Fitting a nanobody to the RelE toxin

A surface that mixes arginine and lysine with exposed isoleucines asks a binder to accommodate positive charge and hydrocarbon side by side. That was the problem posed by this site on Streptomyces RelE, the mRNA-degrading toxin of the RelBE system. Every structure and binding effect described here was predicted by computation, not measured.

Target sequence: MSRYRIQYAGEAEKVRNQMPTAFRARFDAAMASTLGNDPYGHGSRPAVPGQEPTRRHATVAGAIVRYYVGGSPSLVVTAVKIIHG

Starting nanobody: QVQLQESGGGLVQAGGSLRLSCVASGRTSELDSRVWFRQAPGKERKFVAAILDEVTHYAESVKGRFTISRDNAKNTVHLQMNSLKPEDTAVYYCHSQPEGSYGYYWGKGTQVTVSS

This is the structural model for those sequences.
């Protein structure tokens, strides 16, 4: 069980639902094992340097994810944009 | 509507360089990303490099060799590909997914062939 709950909102939810089944399984596992445990690690960067440090980008399983980090007590990662091939 | 057009592909020997361009036209104000993917024959389309917002991203296989850059005045994104290898051979596609839209825009692709 990851430290952060992963949720998908807006366009990211639609993109994830449209992923091919095998890729979605790998993507879900990677989200949990990387951003779910350390949403500031794994190559994570602020979407706009110097602003909104909890609004972030990372690459997960070859997909680019823009997400927000909710800290204690919520501990949630909310993906809002996913770009994959 | 947005149209994406790639150019700059070609045949090059290993160790050489190519520069790809992706020009966007139409309702480009909605674009917050420009992404390069590539697809070799018989393989899945794979991510190469992207600009999303102000942040660049690279696949591990191309880090240090490829550079993505943006010319906002021309609605153009470039992919500078140096130290090319035969495994970089693929059709390279430009892609964008506009903010607040469900549209997925793909160019027709440009062939890159790297001979040994």
């Amino acid at each position: 069980m990851s430290r952060y709950r992963i949720q998908y909102a807006g366009e990211a939810e639609k993109v994830r639902n449209q992923m091919p089944t095998a890729f979605r399984a790998r993507f879900d596992a990677a989200m949990a094992s990387t951003l779910g445990n350390d949403p500031y690690g794994h190559g994570s960067r602020p979407a706009v340097p110097g602003q909104e440090p909890t609004r972030r980008h990372a690459t997960v399983a070859g997909a680019i994810v823009r997400y927000y980090v909710g800290g204690s007590p919520s501990l949630v990662v909310t993906a809002v944009k996913i770009i994959h091939g | 509507q947005v149209q994406l057009q790639e150019s700059g592909g070609g045949l090059v020997q290993a160790g050489g360089s190519l520069r790809l361009s992706c020009v966007a036209s139409g309702r480009t104000s909605e674009l917050d990303s420009r992404v390069w993917f590539r697809q070799a024959p018989g393989k899945e389309r794979k991510f190469v490099a992207a600009i999303l917002d102000e942040v660049t991203h690279y696949a591990e296989s191309v880090k240090g060799r490829f550079t993505i850059s943006r010319d906002n005045a021309k609605n153009t994104v470039h992919l500078q590909m140096n130290s090319l290898k035969p495994e970089d051979t693929a059709v390279y596609y430009c892609h964008s997914q506009p903010e607040g839209s469900y549209g997925y825009y793909w160019g027709k692709g440009t062939q890159v062939t790297v001979s040994s």

Numbering is sequential along each chain and follows no antibody scheme. All replacements were made in the binder, each trial starting from the incumbent, the best design so far.

Trial 1, H57A in CDR2, was predicted to weaken binding. The binder's histidine had hydrogen-bonded to the target's own H57 and lain against it and target I64. Alanine could not make that bond, and the variant found no reliable placement.

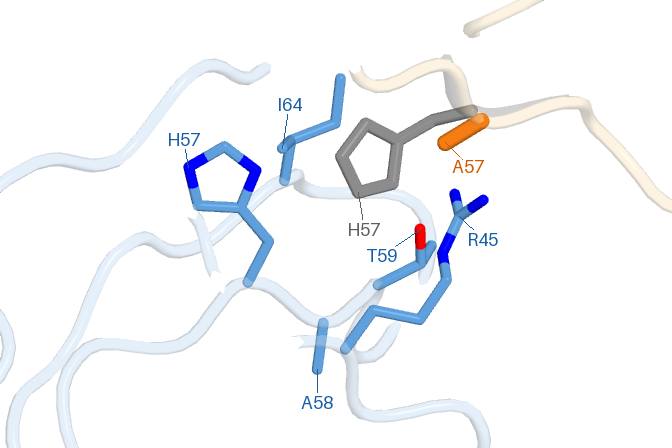
H57A overlaid on the earlier pose, with the old side chain gray, the new one orange and target residues, including H57 and I64, blue. Only one of the repeated predictions is pictured each time, with dashes for its possible hydrogen bonds; only those that persist from model to model count as bonds in the text.

Trial 2 paired V55F in CDR2 with Q97D in CDR3 and was predicted to destabilize the complex. The valine had rested on target A47 and H57, while the glutamine made a backbone hydrogen bond with target K81. Without a trustworthy new pose, neither replacement could be singled out.

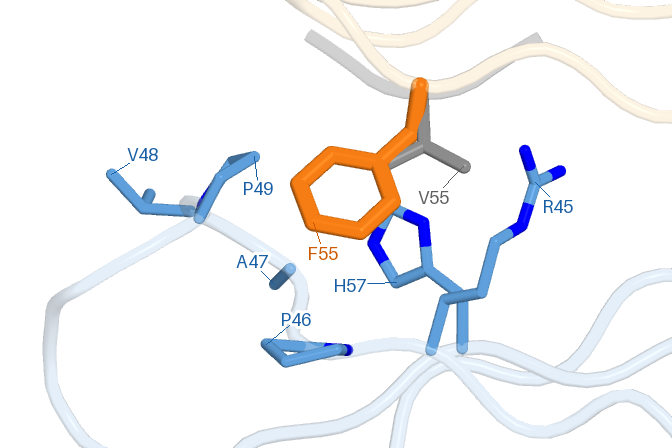
V55F overlaid on the earlier pose, near target A47 and H57.

In trial 3, Q97D and S101G in CDR3 were predicted to strengthen binding, giving a new incumbent. Aspartate formed a salt bridge with target K81, which plausibly outweighed its closeness to the target's acidic E11. Binder position 101 only grazed E11 before and after, while binder E99 lost its unfavorable approach to that residue.

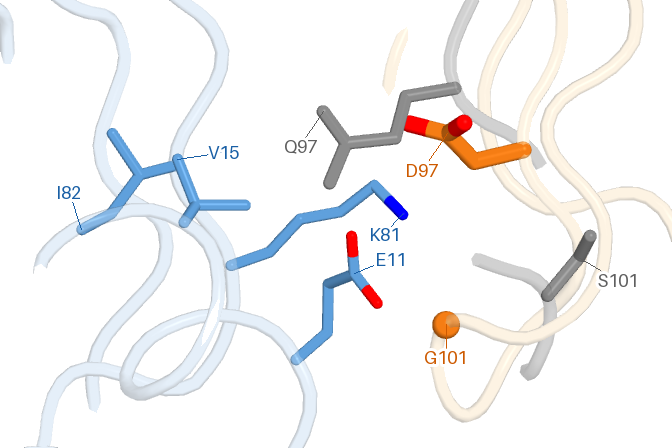
Q97D and S101G with target E11 and K81.

Trial 4, D32G in CDR1 with G101L in CDR3, was predicted to be very harmful. Binder G101 had contributed little contact, but D32 had bridged to target R66 and K81. No dependable pose emerged; losing the carboxylate was a likely cause, though the leucine may have contributed.

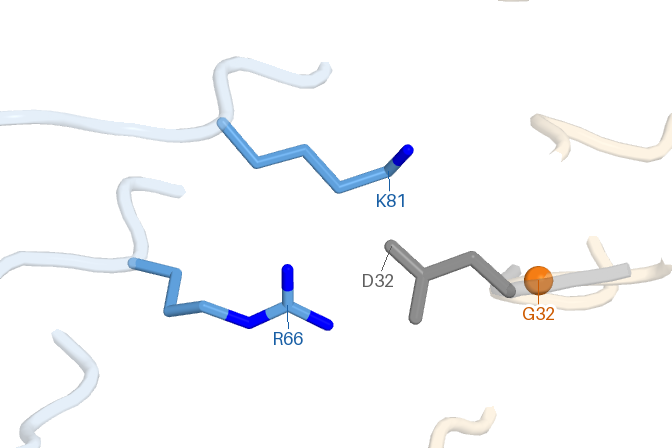
D32G overlaid on the earlier pose, beside target R66 and K81.

With S33T, L52I and Y102F, one in each CDR, trial 5 was predicted to bind worse. The leucine had lain against target H57, R66 and K81, whereas the serine and tyrosine scarcely reached the target. Threonine and isoleucine branch close to the backbone and may have fitted poorly, but the pose was too uncertain to tell.

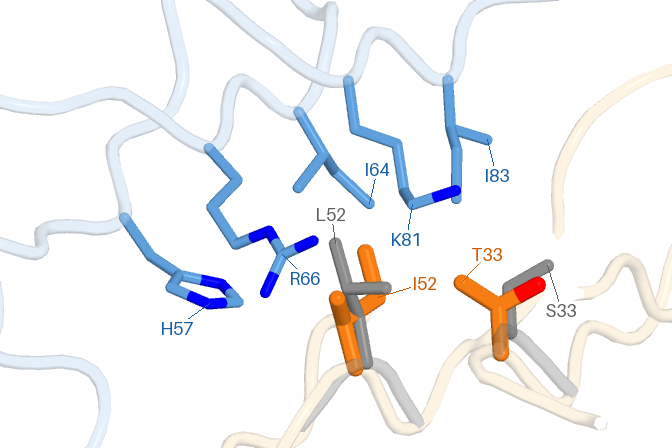
L52I and S33T among target H57, R66, K81 and I83.

Trial 6 combined D53A, V55F and H57A in CDR2 and was predicted to stabilize the complex, becoming the incumbent. Binder position 53 gave up salt bridges to target R55 and R66 and a hydrogen bond to target H57. In a shifted pose, F55 spread across target R45, H57, A58 and I64, and A57 retained contact with I64. Binder L52 also reached I64, while framework F47 left it and gained target H84 and G85.

H57A and V55F had each appeared in a losing variant. Perhaps the alanines let the loop settle where the ring could be buried, but the credit belonged to the whole set.

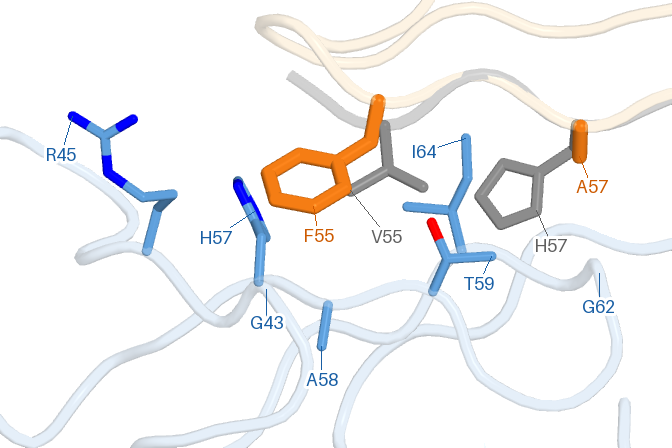
V55F and H57A near target R45, H57, A58 and I64, with the old binder overlaid on the new pose.

Trial 7, D32E and S33D in CDR1 with Y104N in CDR3, was predicted to weaken binding greatly. E32 paired with target R55 and R66, and D33 with target K81, but binder D97 lost its bridge to K81. N104 lacked the tyrosine's faint contact with target E11. The new salt bridges did not explain the result; crowding acids together may have been costly.

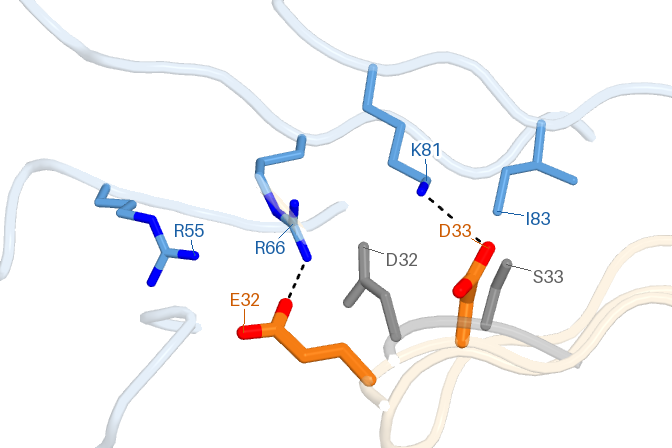
D32E and S33D with target R55, R66 and K81.

L52E and T56W, both in CDR2, were predicted to be very harmful in trial 8. The leucine had covered target H57, I64 and I83, while the threonine skimmed target T59, G62 and I64. No convincing pose remained. A charge probably suited that largely nonpolar patch badly, although tryptophan's bulk was another suspect.

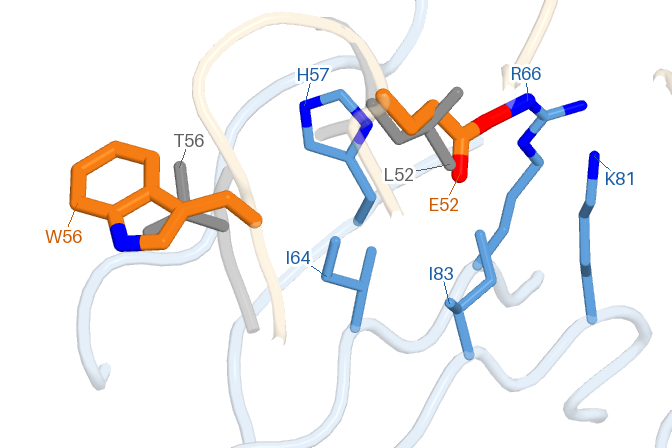
L52E and T56W near target H57, I64 and I83.

Trial 9, S33F alone in CDR1, was predicted to destabilize the complex severely. Serine had just brushed target K81 and I83, and the variant could not be placed reliably, suggesting too little room for a ring.

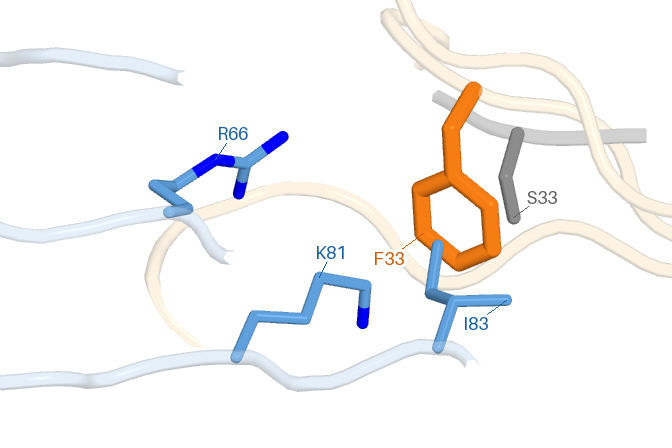
S33F beside target R66, K81 and I83.

Trial 10 brought S33A in CDR1 and Y104Q in CDR3, a pair predicted to be helpful and carried forward. Alanine lightly touched target I83, glutamine made no lasting contact where tyrosine had grazed target E11, and binder D97 lost its bridge to target K81. These contacts did not account for the gain.

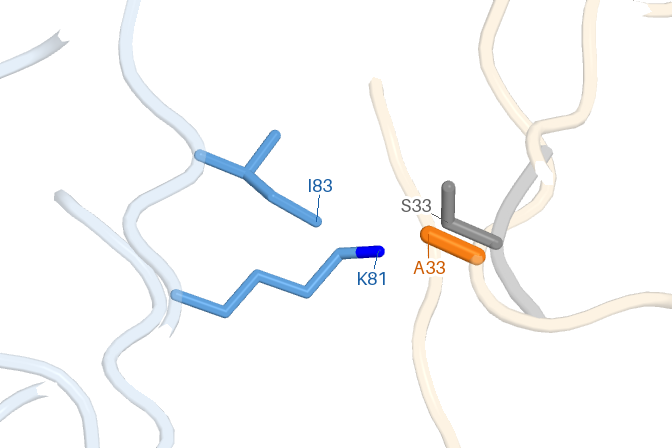
S33A beside target K81 and I83.

Carrying A50V, F55R and T56P in CDR2, trial 11 was predicted to bind far worse, and its pose was unresolved. A50 and T56 had made only glancing contacts, including with target I64, whereas F55 had packed broadly. Arginine may have been repelled by target R45, though valine's bulk or proline's rigidity could also have disturbed the loop.

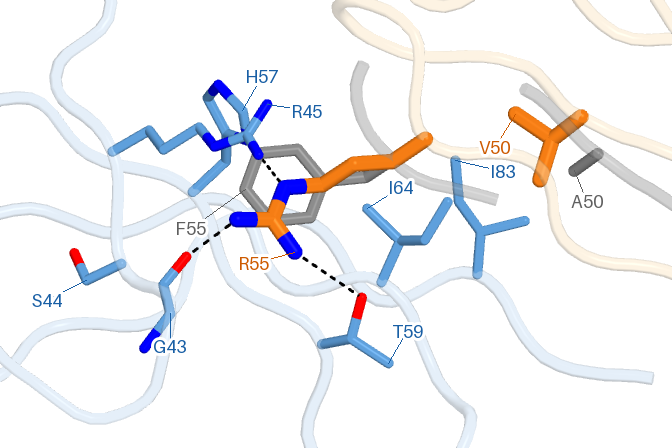
F55R and A50V with target R45, H57, I64 and I83.

Trial 12, D32E alone in CDR1, was predicted to be harmless, and the incumbent stayed. The longer acid lost the bridges to target R66 and K81. Perhaps in compensation, binder L31 settled against target A47 and V48 and made a backbone hydrogen bond with R66.

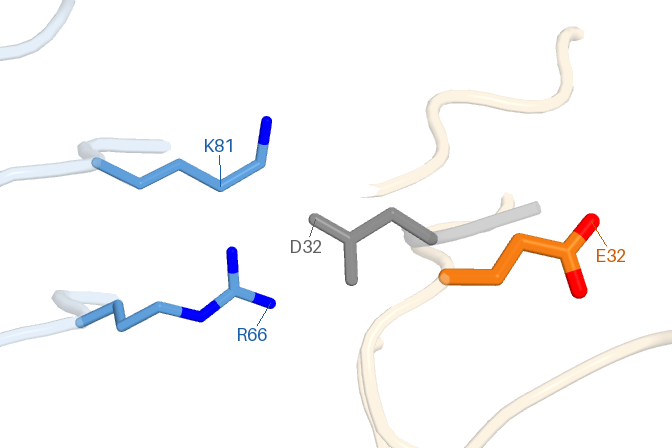
D32E beside target R66 and K81.

In trial 13, D97N, P98T and G103Y in CDR3 were predicted to leave binding about the same and were not kept. Asparagine removed a like charge near target E11 and only brushed target K81. Binder positions 98 and 103 had no steady target contact before or after, while binder L52 gained packing against K81.

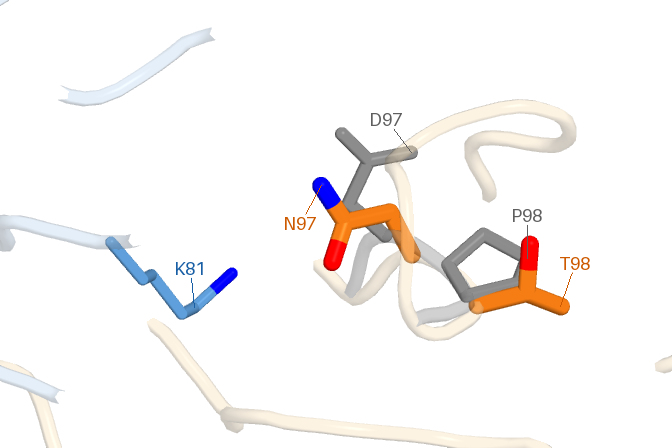
D97N and P98T with target K81.

Trial 14, A33G in CDR1 with F55N in CDR2, was predicted to weaken binding sharply and gave no credible pose. The alanine had hardly touched target I83, so the likelier cause was exchanging the ring that covered target R45, H57, A58 and I64 for a small polar amide. Glycine might also have loosened CDR1.

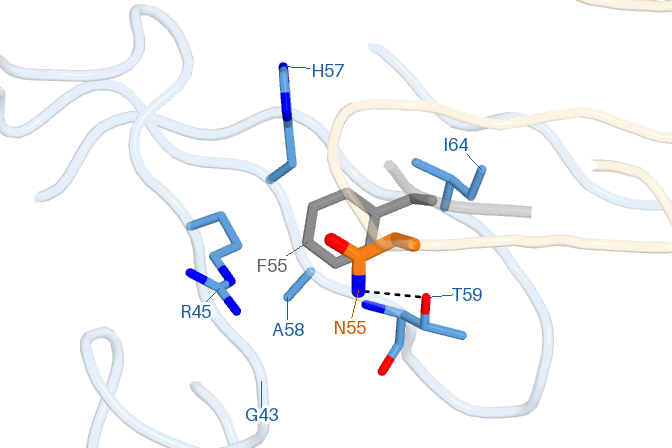
F55N among target R45, H57, A58 and I64.

A57F in CDR2, trial 15, was predicted to destabilize the complex greatly. Alanine had fitted against target I64, and phenylalanine left the pose undefined, presumably because it overfilled the space.

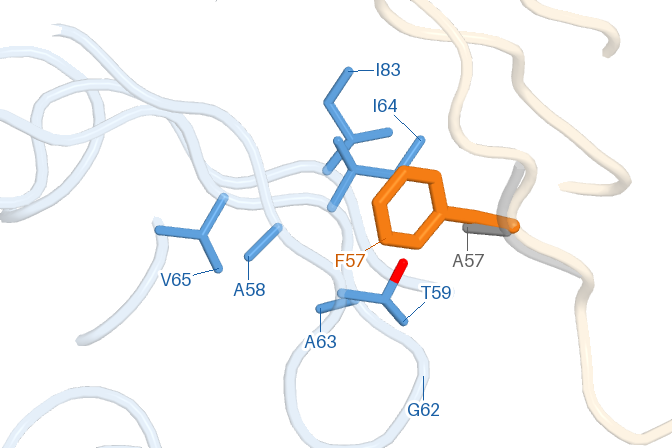
A57F overlaid on the earlier pose, near target T59, G62 and I64.

Trial 16, P98T alone in CDR3, was predicted to strengthen binding and became the incumbent. Proline had made no steady contact and threonine only grazed target K81, but binder D97 regained its bridge to K81 and binder L52 packed against target I83. Removing proline may have freed the loop to position its acid. The other replacements in trial 13 had apparently cancelled this benefit.

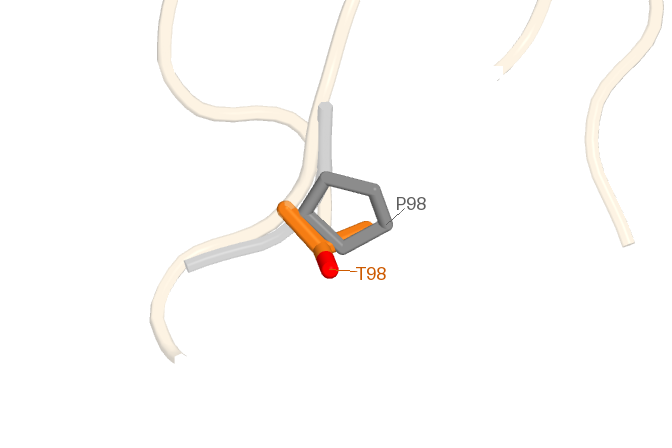
P98T, with no target residue close enough to be drawn.

That design was the best overall, predicted to bind far better than the start through a confidently modelled interface. It carried S33A, D53A, V55F, H57A, Q97D, P98T, S101G and Y104Q.

Final nanobody: QVQLQESGGGLVQAGGSLRLSCVASGRTSELDARVWFRQAPGKERKFVAAILAEFTAYAESVKGRFTISRDNAKNTVHLQMNSLKPEDTAVYYCHSDTEGGYGQYWGKGTQVTVSS

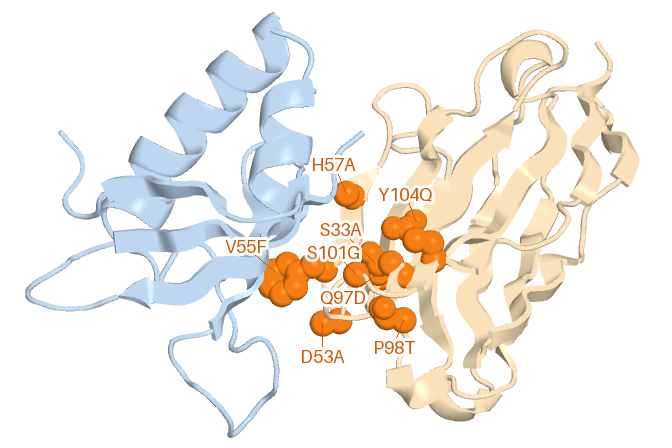
The final complex, with the target pale blue, the binder pale orange and side chains that differ from the start as orange spheres.

The predictions favored a nonpolar core flanked by well-placed acids. Binder F55 supplied a ring over target R45, H57, A58 and I64, leucine at binder position 52 covered target H57, I64 and I83, and framework F47 lay on target I83, H84 and G85. The binder's D32 paired with target R66 and K81, its D97 with K81, and its E99 with target R55.

They also favored alanine at binder position 33, alanine at 57 when accompanied by A53 and F55, and threonine over proline at 98. They argued against bulky rings at 33 or 57 and, less certainly because those replacements came in groups, against polar or charged side chains at 52 or 55, glycine at 32 and extra acid in CDR1.